A binder for this site on the head-tail connector protein from Selenomonas has to cover mixed chemistry. The helices offer small side chains interspersed with aromatic and aliphatic ones, while the neighbouring loops carry charges and polar backbone groups. The problem is to bury the nonpolar surface without crowding it or leaving polar groups unpaired.

Target sequence: MAVTLAQVKDYLRIDADHENALLGTFMAAADSYLVAAVDGFTDKLSDTDFASKADMVKLALVSEMYRNRDPSNDQRTSFPYYIQSMIAQLQYWGDVVTEENSS

Starting design, a 93-residue minibinder: SDIEDLKERTQEQLEEAAEDPDKAAEILEEFKREVEKQKEDIDSLELFFPIVPVVKAASKILDKIKDSKERKKFRSALRGLAYLAWQIAASIN

The predicted pose of the binder on its target:
Amino acid sequence: MAVTLAQVKDYLRIDADHENALLGTFMAAADSYLVAAVDGFTDKLSDTDFASKADMVKLALVSEMYRNRDPSNDQRTSFPYYIQSMIAQLQYWGDVVTEENSS
Amino acid sequence: SDIEDLKERTQEQLEEAAEDPDKAAEILEEFKREVEKQKEDIDSLELFFPIVPVVKAASKILDKIKDSKERKKFRSALRGLAYLAWQIAASIN
């Protein structure tokens, strides 16, 4: 599953091309974090509903990186709670509905 | 470049340590420390880009770890590196 640069630019309302490499880097950072934060992330992408949610989370991560690049605000120590909640939904995908199915 | 060489060496070390999650975690922590040292000398964009393939290589190791305790331990190290990548990305101007 892939979020494209065009989708990211549309989401952020960016028309110009001079930041394309930077946006690609933020997209890679979001991918890297999700791979590390979510067990079996790559394998779970075969579930199209999971993949759609993961795309939304990736867009949120890229948006956070893009909008909040000001190093003068050194208080950043964690993601905003809404992002943390979205990542938790990916980590615990299916647990609320399918917990009894794993038995 | 120096950071590209570090990336390649780390990928090789992780492959060699694929059967030893504790050693693989130490390799990730060493990579993280070296990345932190380079922050003073290398632009954040150039420093960030090589981290991605290291995280991907380590994720393949994570997927191979069957013991739940070893898996948790290695993921903790991998998550630390991914968070550093996030911090570096946030400093890109």

The binder meets the target mainly through its third and fourth helices. All structures and outcomes here are computed rather than measured, and real binding may differ.

## Mutant 1: Ala82Ile

With Ala82Ile in place, the target is predicted to be engaged worse than by the starting design. Ala82, on binder helix 4, rests against the target's Tyr33, and with isoleucine there the model finds no reliable pose. The likely reason is that the helices approach too closely for a branched side chain. Alanine stays.

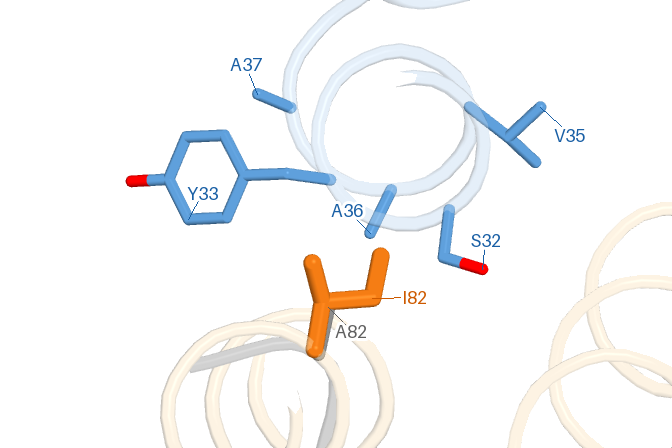
Ala82Ile laid onto the earlier pose near target Ser32, Tyr33 and Ala36, with the old side chain gray, the new one orange and target residues blue. Throughout, dashed lines are the polar contacts of just the one model drawn; the text counts only contacts that most of the models share.

## Mutant 2: Arg71Tyr and Ile92Trp

Two substitutions are made in helix 4, Arg71Tyr and Ile92Trp, and the predicted outcome for binding is a decline. Arg71 only grazes target Asp39, while Ile92 lies against target Leu22 and Thr25. The mutant cannot be placed with confidence. Either the lost positive charge or the bulky indole could be responsible, and neither substitution is kept.

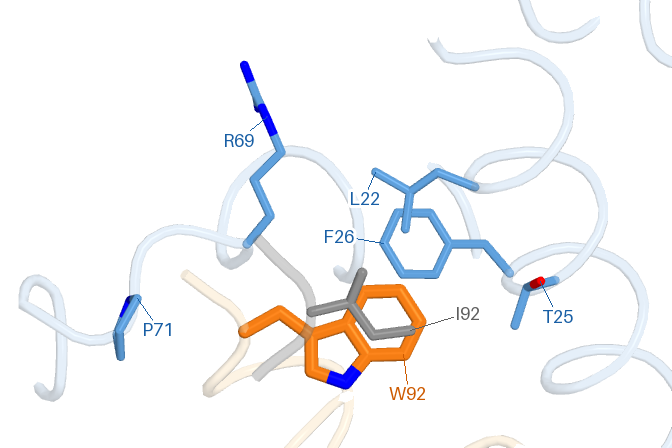
Ile92Trp with target Leu22, Thr25 and Phe26.

## Mutant 3: Lys39Arg and Ile92Met

For the mutant with Lys39Arg and Ile92Met, predicted affinity rises relative to the starting design. Binder position 39, in helix 2, has no stable contact as either residue. Met92 keeps target Thr25 but gives up Leu22, and the binder's Tyr83 now also packs against target Ser78 and Phe79. Flexible methionine may let helix 4 settle differently, though the two effects cannot be separated. Both substitutions carry forward.

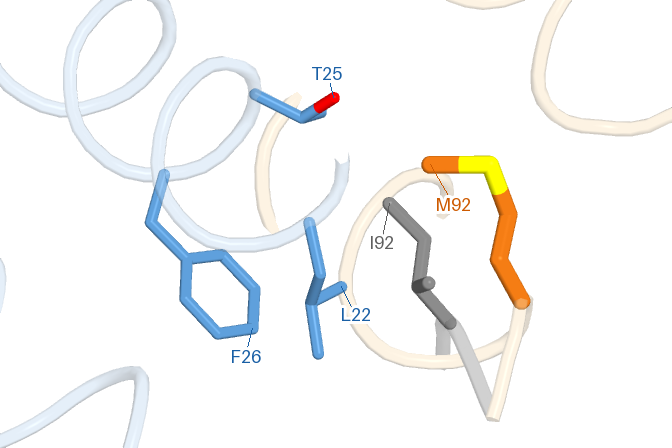
Ile92Met with target Leu22, Thr25 and Phe26.

## Mutant 4: Arg79Thr

What Arg79Thr produces, according to the model, is tighter binding. Arg79, in helix 4, lies over target Ala36 and Ala37 and hydrogen-bonds to the Ala37 backbone. Threonine loses that bond but keeps both alanines and adds target Tyr33, while binder Ser91 gains contact with target Pro71. A compact side chain seems to suit this shallow patch better than a long, charged one. Thr79 joins the best design so far.

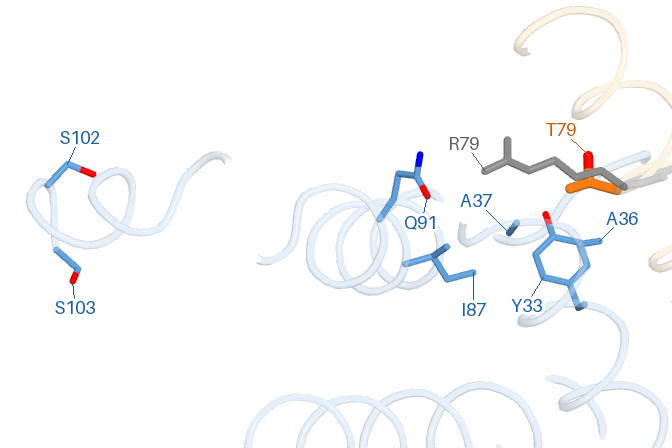
Arg79Thr with target Tyr33, Ala36 and Ala37.

## Mutant 5: Phe48Thr and Arg75Val

There is reason to expect that Phe48Thr with Arg75Val makes binding much weaker. Phe48, in helix 3, covers target Thr25, Ala28 and Ala29. Arg75, in helix 4, forms a salt bridge with target Asp39 and a hydrogen bond to the backbone of target Ala37. No dependable pose remains, plausibly because a nonpolar contact and a charge pair are removed together. Both are discarded.

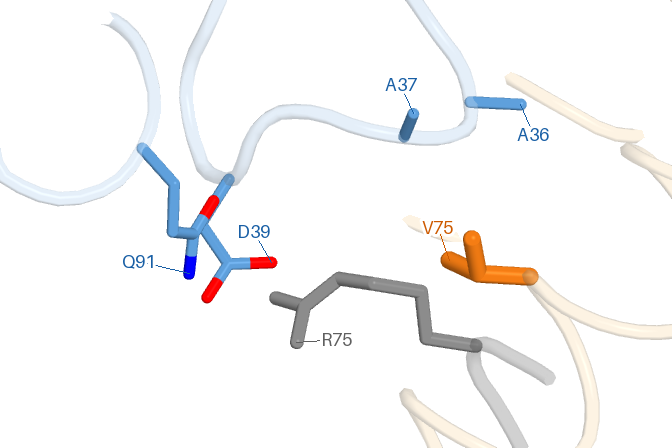
Arg75Val with target Ala37, Asp39 and Gln91.

## Mutant 6: Trp86Val

As for Trp86Val, predicted binding improves. Trp86, in helix 4, contacts target Phe26, Met65 and Phe79. Valine keeps the last two and trades Phe26 for Tyr33, while binder Val55 loses target Ser32. This hydrophobic patch already has large side chains of its own, so a smaller partner may fit among them more easily. Val86 is adopted.

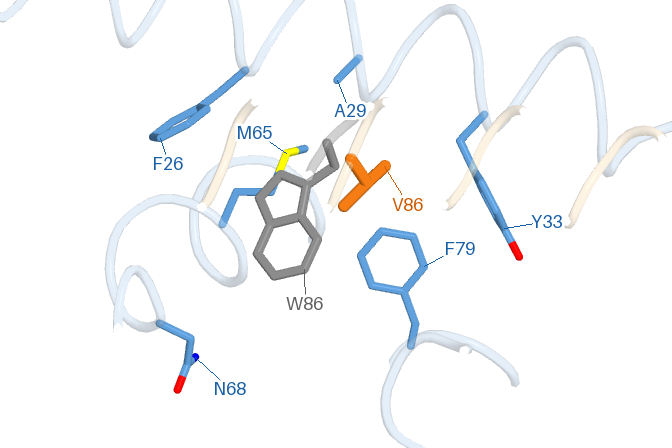
Trp86Val with target Phe26, Tyr33, Met65 and Phe79.

## Mutant 7: Leu45Gln

With Leu45Gln in place, the modelled binder engages the target about as well as the best design so far. Leu45, in helix 3, only brushes target Thr25 at this stage, and glutamine makes no lasting contact. The position appears peripheral enough to tolerate a polar residue. Leucine remains.

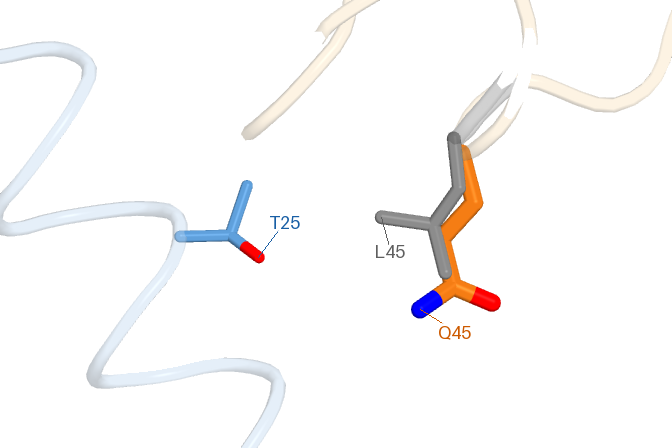
Leu45Gln with target Thr25.

## Mutant 8: Arg75Lys and Tyr83Glu

Helix 4 receives Arg75Lys and Tyr83Glu, and the computed result is a decline in binding. Lys75 preserves arginine's links to target Asp39 and Ala37 and adds a hydrogen bond to target Gln91. Tyr83 spans target Tyr33, Thr77, Ser78 and Phe79 and bonds to the Ser78 backbone, whereas Glu83 retains only Tyr33. Losing the ring's reach across this loop is the likelier cause, although it is not tested alone. Neither is retained.

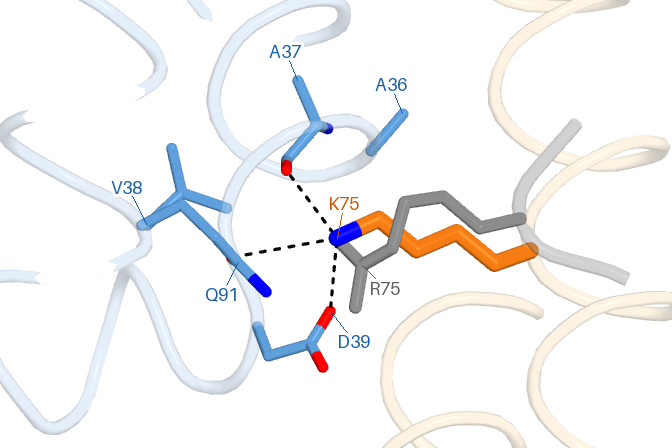
Arg75Lys with target Ala37, Asp39 and Gln91.

## Mutant 9: Val52Leu and Ala82Trp

For the Val52Leu and Ala82Trp mutant, predicted affinity falls sharply. Val52, in helix 3, has only a glancing contact with target Ser32, and Ala82 sits against target Tyr33. The pair yields no trustworthy pose. Crowding at position 82 would agree with the isoleucine result, though Leu52 may contribute. The best design so far stands.

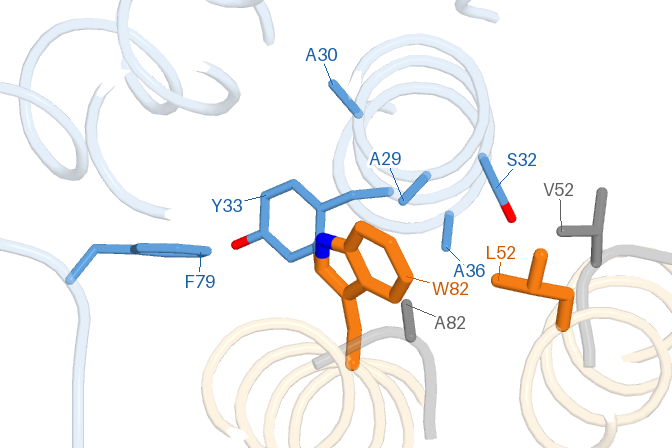
Ala82Trp and Val52Leu with target Ala29, Ser32, Tyr33 and Ala36.

## Mutant 10: Arg39Lys and Ala89Phe

Together, Arg39Lys and Ala89Phe produce far weaker predicted binding. The binder's Arg39 by now forms a salt bridge with target Asp74, and Ala89, in helix 4, lies against target Phe26. The mutant's placement is uncertain. Since lysine keeps the charge and was present in the starting design, a clash from the new phenyl ring is the stronger suspect. Both are dropped.

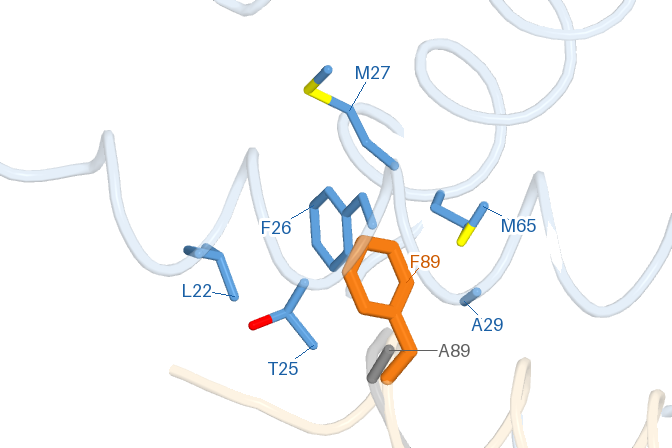
Ala89Phe laid onto the earlier pose near target Thr25, Phe26 and Ala29.

## Mutant 11: Lys72Arg and Ala90Met

Lys72Arg with Ala90Met, both in helix 4, is expected to make binding stronger. Position 72 holds no steady contact before or after. Ala90 scarcely reaches target Phe26, Met65, Asn68 and Arg69, whereas methionine packs against Met65 and Arg69. Binder Val55 also gains target Ala36, while Val86 loses target Tyr33 and Met92 loses a contact it had regained with target Leu22. Filling spare room at position 90 is a plausible explanation, though it is not isolated. Both carry forward.

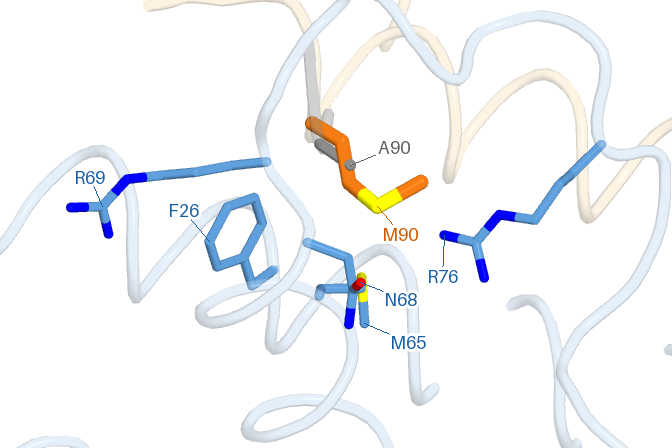
Ala90Met with target Phe26, Met65, Asn68 and Arg69.

## Mutant 12: Asp41Thr and Asn93Ser

In the case of Asp41Thr and Asn93Ser, predicted binding is essentially unaffected. Binder position 41, in a loop, engages the target as neither residue. At the C-terminus, Asn93 skims target Leu22 and Arg69, and serine packs against Arg69. That contact brings no evident benefit, and neither substitution is taken up.

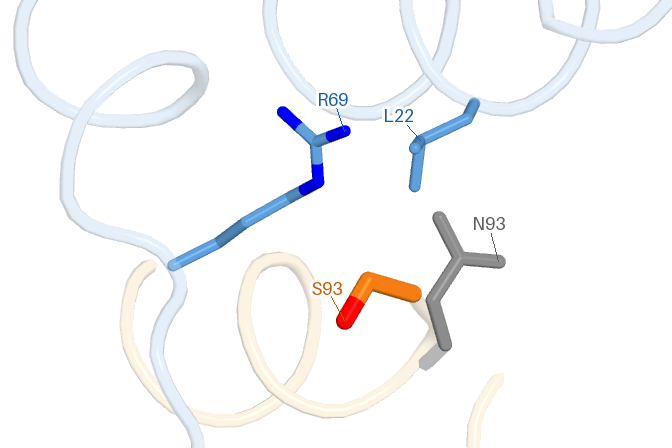
Asn93Ser with target Leu22 and Arg69.

## Mutant 13: Ser59Trp

With Ser59Trp in place, the target is predicted to be engaged far worse than by the best design so far. Ser59, in helix 3, hardly reaches target Val35. Tryptophan packs against it and hydrogen-bonds to its backbone, but binder Val55 loses target Ala36. The indole may prop the helix away from the surface, although the contacts alone do not account for so large a drop. Serine stays.

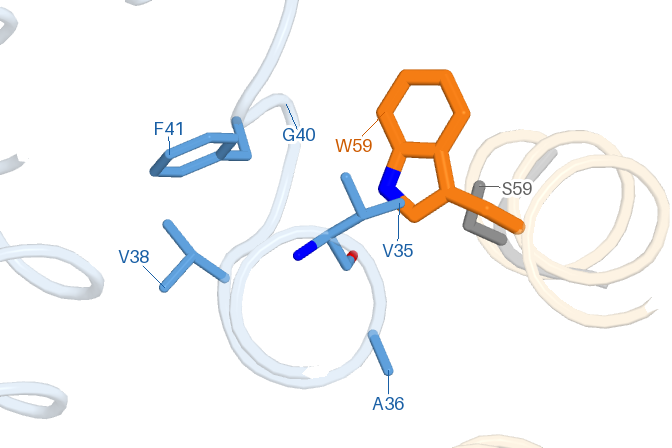
Ser59Trp with target Val35, Ala36 and Val38.

## Mutant 14: Phe48Asn

A single substitution is made, Phe48Asn, and the predicted outcome is a decline in binding. Asparagine holds on to target Thr25 but not Ala28 or Ala29. Gains elsewhere, including a backbone hydrogen bond between binder Met90 and target Asp70, do not compensate. Small target side chains probably leave a shelf that needs a broad nonpolar cover, which also fits the mutant containing Thr48. Phenylalanine is kept.

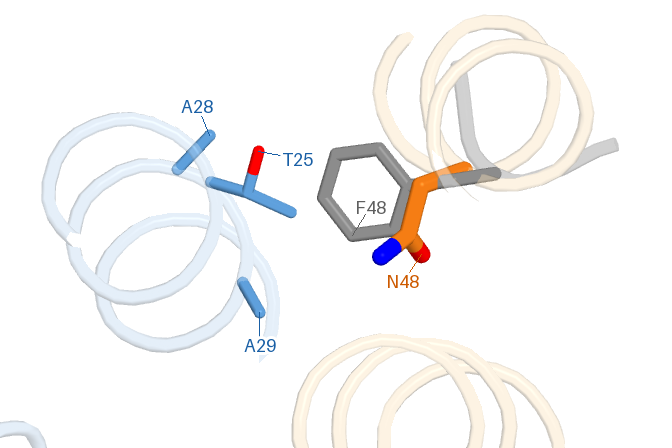
Phe48Asn with target Thr25, Ala28 and Ala29.

## Mutant 15: Arg75Ile and Ala89Pro

For the mutant carrying Arg75Ile and Ala89Pro, computed affinity falls steeply. Arg75 pairs with target Asp39 and Ala89 touches target Phe26, and without them no convincing pose emerges. Isoleucine cannot form the salt bridge, and proline, lacking a backbone NH, may distort helix 4. Either could suffice, and both are set aside.

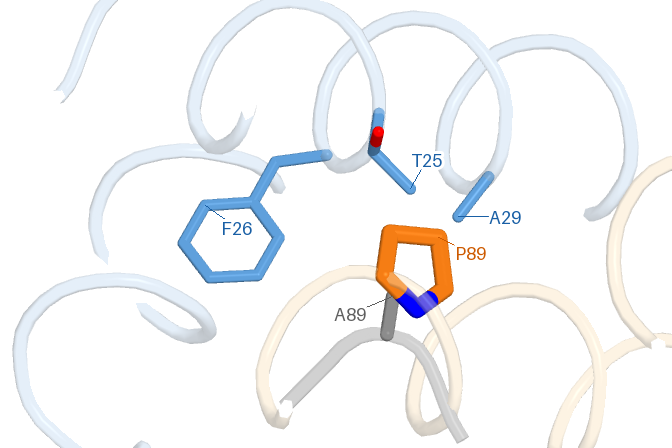
Ala89Pro laid onto the earlier pose near target Thr25, Phe26 and Ala29.

## Mutant 16: Asn93Ser

What Asn93Ser produces on its own is practically unaltered predicted binding. Serine turns asparagine's faint contacts with target Leu22 and Arg69 into packing and adds a hydrogen bond to the Arg69 backbone. Chain ends are often mobile and solvated, which may explain why this counts for little. Asn93 remains.

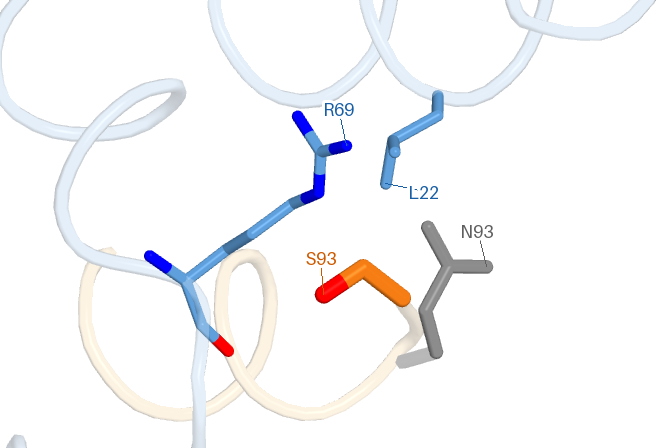
Asn93Ser with target Leu22 and Arg69.

## Mutant 17: Val52Ile and Arg71Glu

There is reason to expect that Val52Ile with Arg71Glu makes binding much weaker. Val52 grazes target Ser32, and Arg71 now forms a salt bridge with target Asp39. Neither replacement holds a contact, the pose shifts, and the binder's Val55 and Met92 lose target Ala36 and Thr25 respectively. Repulsion between glutamate and aspartate is a reasonable inference, but Ile52 cannot be excluded. Neither is kept.

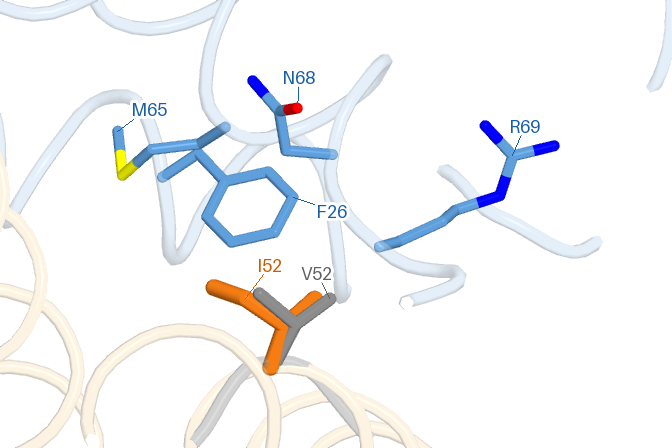
Val52Ile, with the old binder laid onto the new pose, and target Phe26, Met65, Asn68 and Arg69.

## The resulting design

The best design overall is mutant 11, which carries Lys39Arg, Lys72Arg, Arg79Thr, Trp86Val, Ala90Met and Ile92Met. It is predicted to bind far better than the starting design, with a confidently modelled interface.

Final sequence: SDIEDLKERTQEQLEEAAEDPDKAAEILEEFKREVEKQREDIDSLELFFPIVPVVKAASKILDKIKDSKERRKFRSALTGLAYLAVQIAMSMN

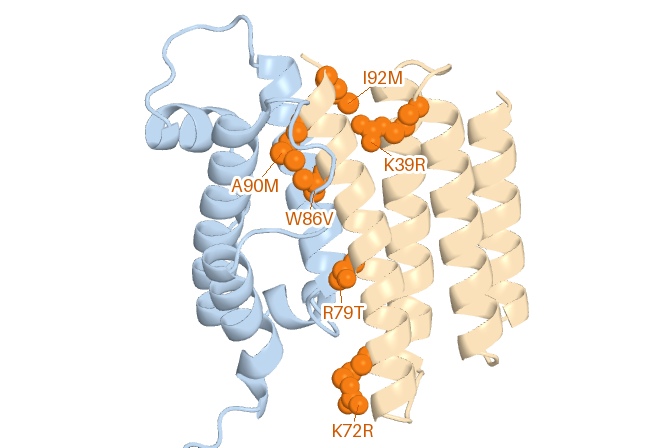
The whole final complex, with the target pale blue, the binder pale orange and side chains that differ from the start as orange spheres.

## What the target wants

The predictions favor a nonpolar core matched in size to the target surface. On helix 4, that means alanine at 82 and 89, facing target Tyr33 and Phe26, compact Thr79 and Val86, and longer methionines at 90, against target Met65 and Arg69, and at 92, against target Thr25. Binder Val55 and Leu78 cover target Ala36. Aromatic rings are favored where there is surface to span: Phe48 over target Thr25, Ala28 and Ala29, and Tyr83 across target Tyr33 and the loop from Arg76 to Phe79.

Around the core, the models favor positive charge, with binder Arg71 and Arg75 at target Asp39 and binder Arg39 at target Asp74. Binder Gln87 bonds to the backbone of target Asp74 and Arg76. The evidence for these charges, and for positions 83, 89, 90 and 92, comes from paired substitutions and is less certain.

The predictions argue against bulk at binder positions 59, 82 and 89, proline in helix 4, small polar residues at 48, and removing or reversing the charges near target Asp39. The substitutions tried at binder positions 41, 45 and 93 make little predicted difference.